Mutating a minibinder against a VCBS repeat-containing protein

A proline sat in the middle of a β-strand, an unusual place for a residue with no backbone NH to donate. It belonged to our target, a VCBS repeat-containing protein from Bacillota.

The target's sequence was: MSQQIRKNDMLPYEEDLMKNRYLLTMQEGDVTGDGIPDKVYLYGSKTADTKSSFVDNISIVIEDGYSGKNSTITPDFNAGYNPRLFLGDFTADGVDDIKLSINSGGSGGYGYFYIYAYINNIPTEIFNFNQYNALFQYKVDYIDLYRVVVYNVNHDKLFVLDVSYKGDEYVSQYYDESGMLKMPIQGDVLGVNAIMPFIQNEEVNAYELLVYQRIIGPINSDTLGYIENVLSWDGKEFYSTRMSAVIPGLLLNPPVG

The 63-residue minibinder started as: MIKTFTREVEGLKTIVEIDGDDIYVTVEYEGETYKSKFFADSEEPDEIVADMLIEFYENKYLG

Predicted starting complex, target first:
């Protein structure tokens, strides 16, 4: 059968079966640790509606540069938007690892993030966003005087945000004229919004993770700020080396230098 | 196209240059220059990402 599409002559999932995988991107790097660049392919499936950017059945195929053998990784949560790869050394062994990022498309702006490393010649998941979300849980409560308390239960850390920056229309929804909270109101910290690989010290050639999670008020579109969490590899797992809560800057009165 | 964002506070100058998913940060503080590279992995607009990174370095150096 030709790989060219024969529109309107096929049932929808016959088309999906015949075209169930598309190459989305490819990157090269030594991920197997033998000093020979490997090819890392990202595949996914798209429905017949070409206007949708949704990608289903996302998988990674690693072609060993020495042997030509393929290994396939299929993550548990493997569908969404803007699937993308990053190759870099997160484990400080001089060998590139594979980061997969997928946007959920949800109103909270969260995503699905995985990192894989070859351990004993087997591609091994060393980071999973869902496990991360379970380890970094928060309680978010509004309190008097335009303040919102963000408490990390797992690491016993507390942050206080001043939400008066959102303006009078916002605060009047929740606070009276004296700044007293009208009724109990809770927010949340959503799942991982972004993970930005970075190197702080140029002499250390290993990536750390800058993780952002959106702090929200009563609805997902009400962004109050972000949890900012730096993760580093300790030889077995990623661990938090610094956690902060930040408010997005406003351009009304920028600092004068 | 590269977008550049700069903020200077209390003698710390932070320059964020965003080129698609590649982000380059230069920090000048107390006569020293520090450089970092980030890979953007966010749905947020570039202005928000730059502000978050500027605040990251301001918190790191100014407390």
């Amino acid at each position: 059968m030709s790989q060219q599409i024969r529109k309107n002559d096929m049932l929808p999932y016959e088309e999906d079966l015949m075209k169930n995988r598309y190459l989305l991107t490819m990157q090269e790097g030594d991920v197997t640790g033998d000093g020979i660049p490997d090819k890392v392919y990202l595949y996914g499936s798209k429905t017949a509606d070409t206007k949708s950017s949704f990608v289903d059945n996302i998988s990674i195929v690693i072609e060993d540069g020495y042997s030509g053998k393929n290994s396939t990784i299929t993550p548990d949560f493997n569908a969404g938007y803007n699937p993308r790869l990053f190759l870099g050394d997160f484990t400080a062994d001089g060998v590139d690892d594979i980061k997969l990022s997928i946007n959920s498309g949800g109103s909270g702006g969260y995503g699905y993030f995985y990192i894989y490393a070859y351990i004993n010649n087997i591609p091994t998941e060393i980071f999973n966003f869902n496990q991360y979300n379970a380890l970094f849980q928060y309680k978010v409560d509004y309190i008097d005087l335009y303040r919102v308390v963000v408490y990390n239960v797992n690491h016993d850390k507390l942050f206080v945000l001043d939400v008066s920056y959102k303006g009078d229309e916002y605060v009047s929804q929740y606070y009276d004229e004296s700044g007293m909270l009208k009724m109990p109101i809770q927010g949340d910290v959503l799942g991982v919004n972004a993970i930005m690989p970075f190197i702080q010290n140029e002499e250390v050639n290993a990536y750390e993770l800058l993780v952002y999670q959106r702090i929200i008020g009563p609805i997902n579109s009400d962004t109050l700020g972000y949890i900012e969490n730096v993760l580093s590899w300790d030889g077995k797992e990623f661990y938090s080396t610094r956690m902060s809560a930040v408010i997005p800057g406003l351009l009304l009165n920028p600092p004068v230098g | 196209m590269i977008k550049t964002f700069t903020r200077e506070v209390e003698g710390l100058k932070t320059i964020v240059e965003i080129d698609g998913d590649d982000i380059y940060v230069t920090v000048e503080y107390e006569g020293e220059t520090y450089k970092s590279k980030f890979f953007a992995d966010s749905e947020e607009p570039d202005e928000i990402v730059a502000d978050m990174l500027i605040e990251f370095y301001e918190n790191k150096y100014l407390g």

Every structure here, and every gain, loss or tie, was estimated by computation rather than measured. In each round, a script mutated the working design, the best so far, and only improvements were carried forward.

1. The Val49→Phe variant's predicted affinity sank far below the starting design's. Valine, on the binder's helix, had only grazed the target's Met196, and with phenylalanine the binder could not be placed reliably. Perhaps the ring lacked room, though so light a contact explained little.

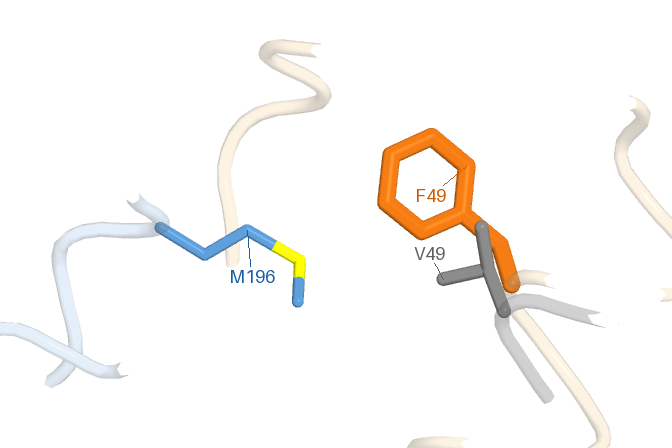
Val49→Phe near the target's Met196, with the old side chain gray, the new one orange and the target blue. The close-ups each come from a single predicted structure, whose polar contacts are dashed; the discussion ignores those that don't recur across predictions.

2. Scoring Phe39→Leu suggested poorer binding to the target. From the binder's fourth strand, phenylalanine had rested against the target's Phe86 and Pro197 and made a backbone hydrogen bond to that proline. Leucine kept both neighbours but lost the bond, so a flat ring may have seated the strand better.

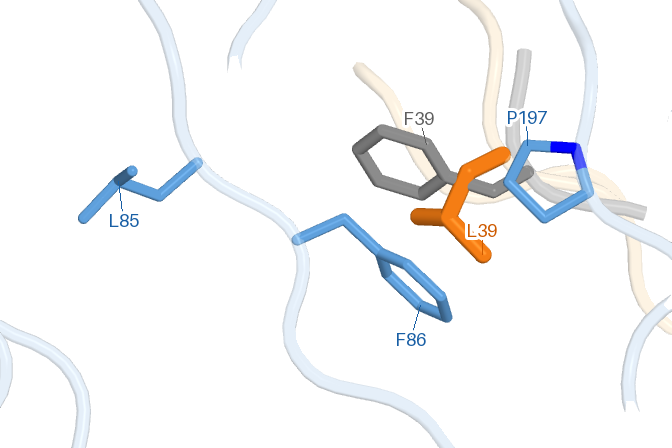
Phe39→Leu beside the target's Leu85, Phe86 and Pro197.

3. Here Glu44→Arg sharply lowered predicted binding. This loop glutamate had formed a salt bridge with the target's Arg214 and hydrogen bonds with its Asn193 and Tyr226. Reversing the charge left no dependable complex, plausibly because the two arginines repelled each other.

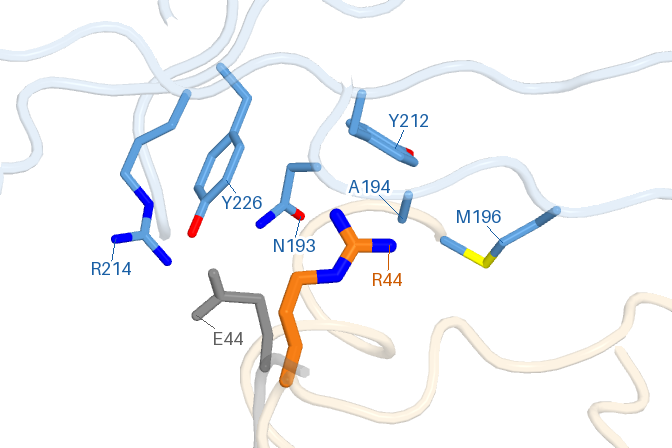
Glu44→Arg, laid onto the earlier pose, near the target's Asn193, Arg214 and Tyr226.

4. The Phe56→Tyr variant's computed affinity fell far below the working design's. On the helix, phenylalanine had nestled among the target's Phe198, Leu210, Glu228 and Val230. One added hydroxyl made the binder's placement uncertain, suggesting that this largely nonpolar patch had no room or suitable partner for it.

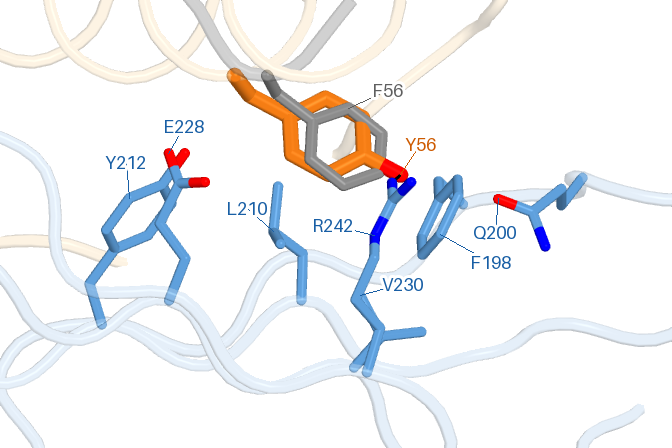
Phe56→Tyr among the target's Phe198, Leu210, Glu228 and Val230.

5. Modelling Phe38→Ile suggested roughly unchanged binding. This fourth-strand position still met the target's Phe198, while trading its Leu210 for Met196. Nearby, binder Lys37 gained a backbone bond and Asp41 lost some packing. Another hydrophobic shape seemed acceptable, but phenylalanine stayed.

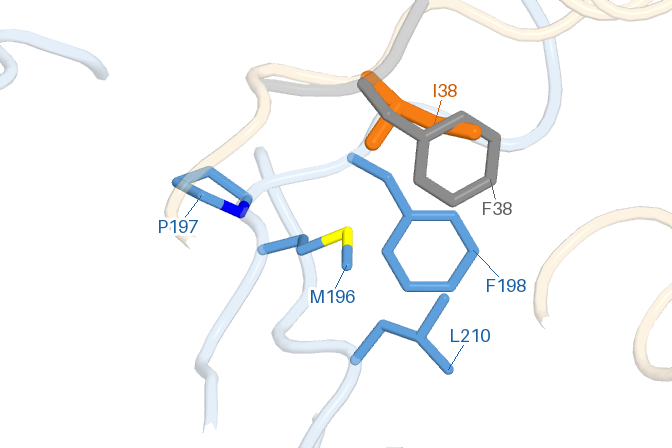
Phe38→Ile against the target's Met196, Phe198 and Leu210.

6. In this round, Phe38→His lowered expected binding. Histidine retained the target's Phe198 and lost its Leu210, without picking up Met196 as isoleucine had. A smaller, more polar ring probably covered this greasy surface less well.

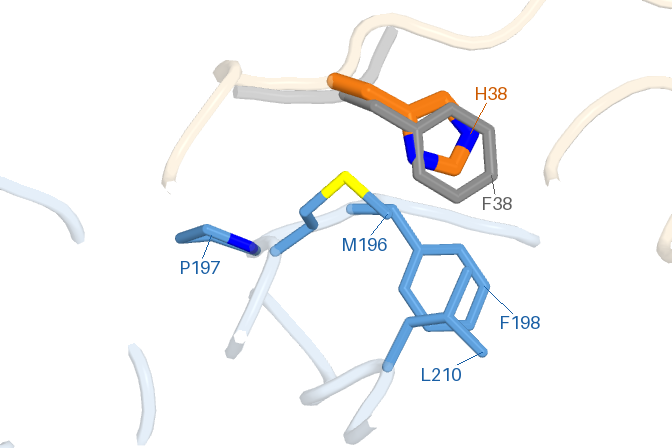
Phe38→His with the target's Met196, Phe198 and Leu210.

7. With Glu10→Asp and Phe39→Trp together, predicted affinity rose far above the working design's. Binder position 10, in a loop, made no lasting target contact either way. Tryptophan preserved phenylalanine's contacts and also lay against the target's Arg84, which gained a hydrogen bond to the backbone of binder Ala40. Broad aromatic rings suit arginine, but neither mutation was tested alone, so the credit belonged to the pair. Both were carried forward.

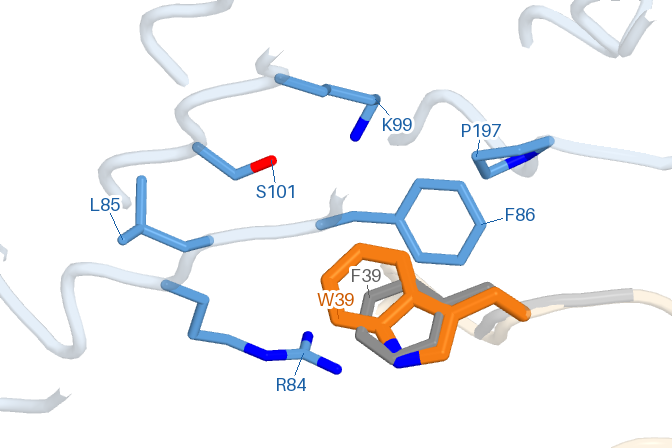
Phe39→Trp beside the target's Arg84, Phe86 and Pro197.

8. Scoring Asp41→Asn suggested much poorer binding. This loop aspartate had made salt bridges with the target's Arg84 and Lys99 and a hydrogen bond with its Ser101. Asparagine, similar in shape but neutral, yielded no trustworthy arrangement, which pointed to a need for the charge.

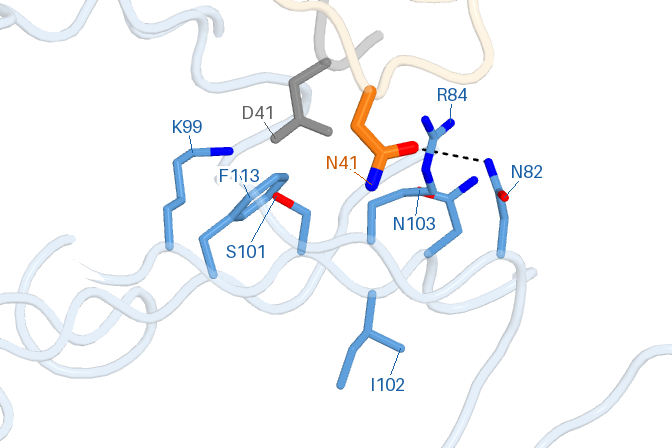
Asp41→Asn near the target's Arg84, Lys99 and Ser101.

9. Here Phe56→Asn greatly reduced modelled binding. The ring had covered the target's Leu210, Glu228 and Val230, and without it the binder found no convincing position. A small amide presumably could not replace that nonpolar surface.

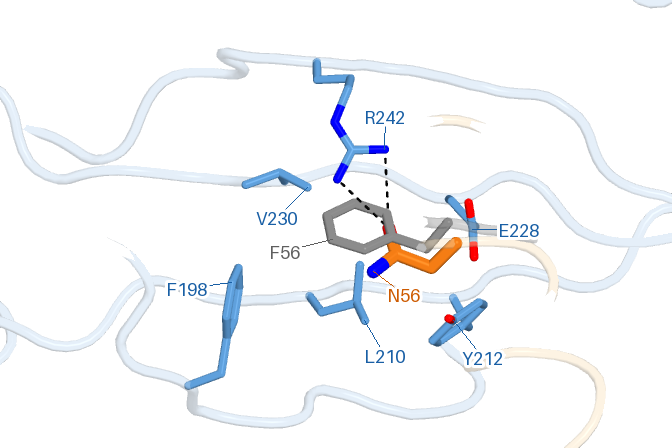
Phe56→Asn among the target's Leu210, Glu228 and Val230.

10. The Asp41→Gln variant's expected affinity dropped far below the working design's. Where aspartate had paired with the target's Arg84 and Lys99, glutamine left the whole complex in doubt. Amides of two lengths had now failed, strengthening the case for a negative charge.

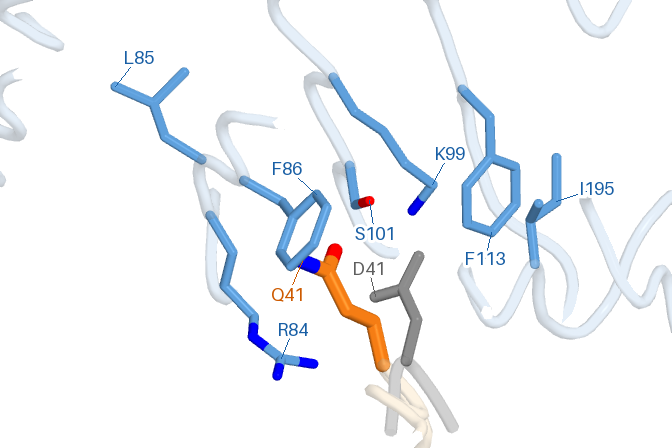
Asp41→Gln, laid onto the earlier pose, near the target's Arg84, Lys99 and Ser101.

11. Modelling Asp51→Glu suggested better binding, and the mutation was kept. From the helix, aspartate had hydrogen-bonded to the backbone of the target's Gly249, whereas glutamate merely brushed that residue and Pro248. Binder Asp41 gained packing against the target's Met196, but binder Asp21 and Ala40 lost their links to its Arg84. These contacts did not readily explain the gain.

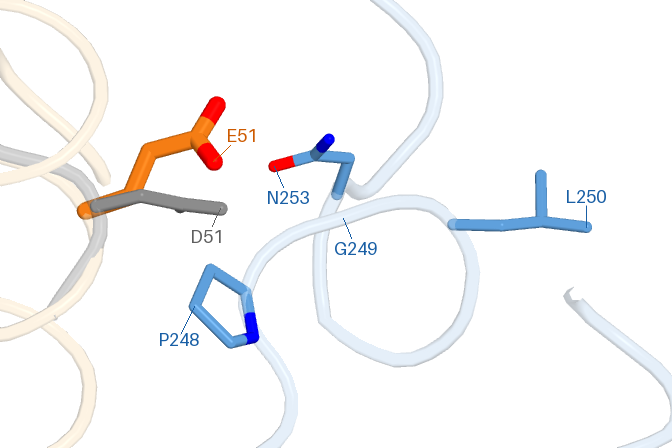
Asp51→Glu beside the target's Pro248 and Gly249.

12. This time Lys37→Met steeply lowered predicted binding. Lysine, on the fourth strand, had been bonded backbone to backbone with the target's Ile199, and methionine only skimmed that stretch. The side chain may have influenced how the strands aligned, even though the bond did not involve it.

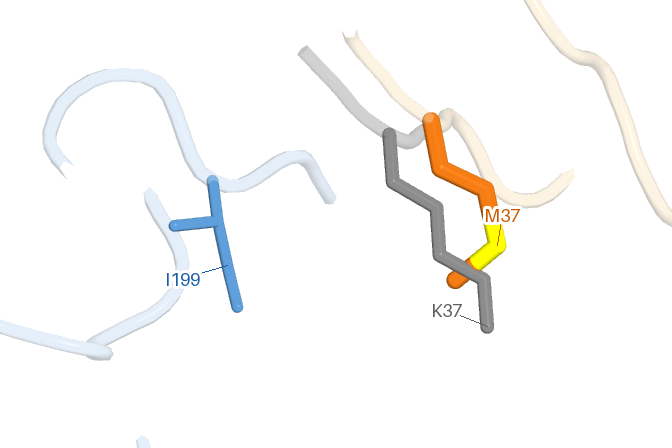
Lys37→Met next to the target's Ile199.

13. The Glu55→Val variant's computed affinity sank far below the working design's. Both residues touched the target's Val246, but valine lost glutamate's hydrogen bond to the backbone of its Ile247. Binder Lys35 and Phe38 also shed contacts. The missing carboxylate, and valine's poor fit to helices, may both have contributed.

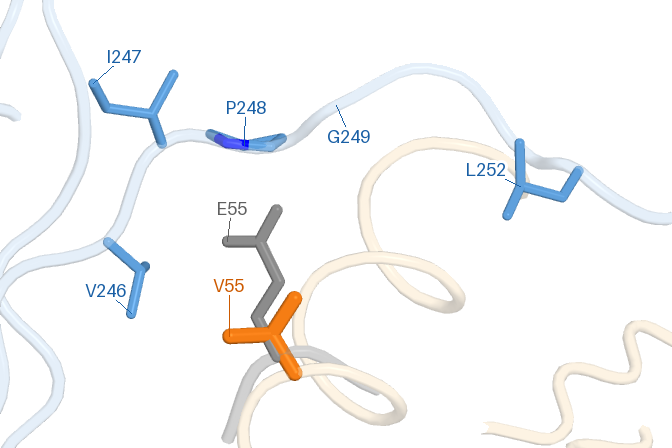
Glu55→Val beside the target's Val246 and Ile247.

14. Scoring Lys35→Phe with Glu43→Leu suggested far weaker binding. Lysine's backbone had tied the fourth strand to the target's Asn201, while the loop glutamate had hydrogen-bonded to its Asn103. No reliable complex emerged. Either polar position might have resisted a greasy replacement, and the two effects could not be separated.

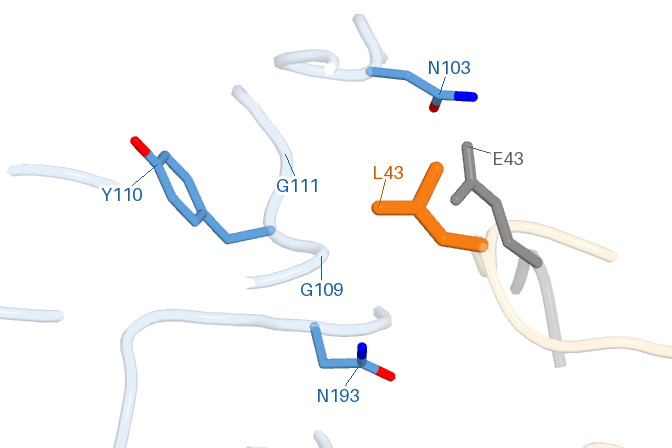
Glu43→Leu near the target's Asn103 and Gly109.

15. Together, Phe38→Ser and Trp39→Tyr greatly lowered modelled binding. Serine exchanged packing against the target's Met196, Phe198 and Leu210 for a hydrogen bond to its Pro197 backbone. Tyrosine kept the target's Phe86 and bonded to its Leu85 backbone, but lost Arg84 and Pro197. Binder Lys35 and Lys37 lost their strand pairing too. The new contacts apparently could not repay those losses.

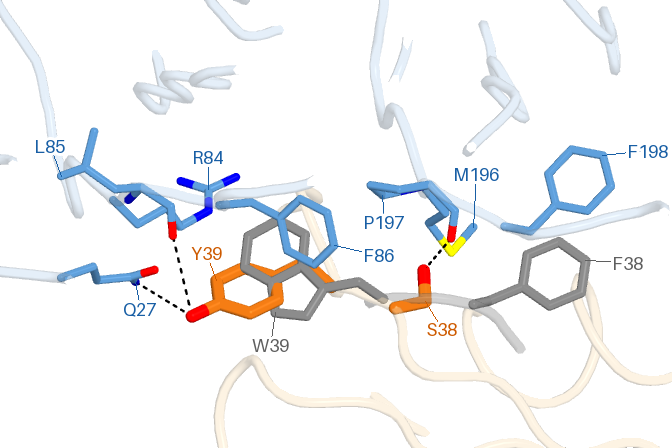
Phe38→Ser and Trp39→Tyr with the target's Arg84, Phe86, Pro197 and Phe198.

16. The Ala40→Asn variant's predicted affinity rose above the working design's, so asparagine stayed. Alanine had scarcely reached the target's Met196, while asparagine's backbone bonded to its Arg84. Binder Asp21 regained its salt bridge to that arginine, and binder Asp41 and Glu43 added hydrogen bonds to the target's Ile195 backbone and Asn82, respectively. The benefit may have come indirectly, through the shape of this binder loop.

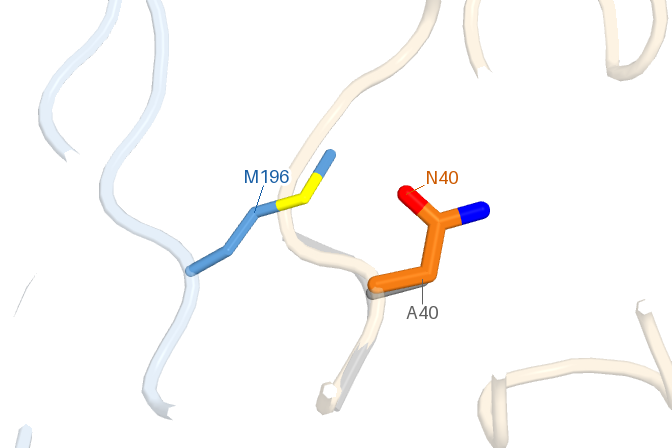
Ala40→Asn near the target's Met196.

17. Modelling Arg7→Tyr suggested essentially unchanged binding. Arginine, on the first strand, had lightly touched the target's Leu250 to Leu252, and tyrosine held no consistent contact. Binder Glu51 and Met52 gained packing without evident benefit, and arginine remained.

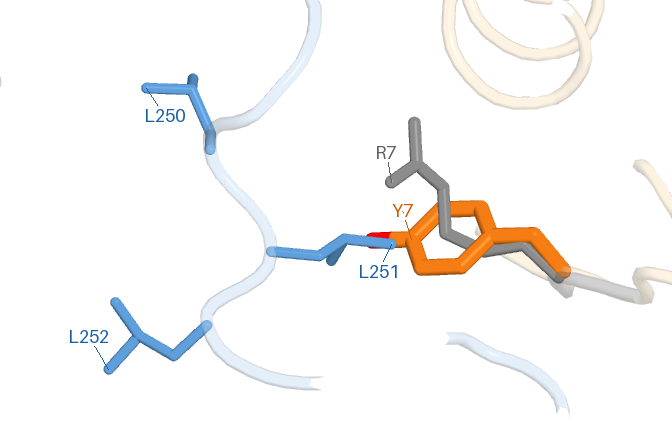
Arg7→Tyr near the target's Leu250, Leu251 and Leu252.

The best design overall came from round 16. It carried Glu10→Asp, Phe39→Trp, Ala40→Asn and Asp51→Glu, and was predicted to bind far better than the start, with a confidently modelled interface.

Its sequence was: MIKTFTREVDGLKTIVEIDGDDIYVTVEYEGETYKSKFWNDSEEPDEIVAEMLIEFYENKYLG

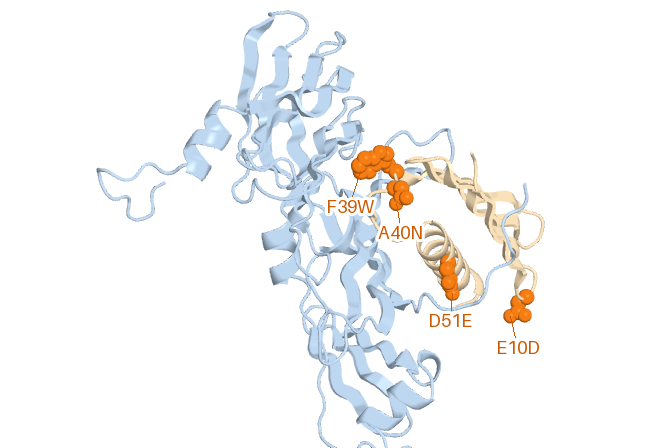
The final complex, with the target pale blue, the binder pale orange and the side chains that differ from the start as orange spheres.

So what did this target want? The predictions favored a binder strand paired through positions 35, 37 and 39 with the target's Asn201, Ile199 and Pro197. Along it, they preferred lysine over methionine at 37, phenylalanine or isoleucine at 38, and a large ring at 39, with tryptophan in the best design.

In the following binder loop, they favored asparagine at 40, aspartate at 41 facing the target's Lys99, and glutamate at 44 facing its Arg214. On the helix, they favored glutamates at 51 and 55, within reach of the target's backbone, and phenylalanine at 56 against its Leu210 and Val230.

They argued against neutralizing binder position 41, reversing the charge at 44, placing a bulky ring at 49 or valine at 55, and adding polarity at 38 or 56.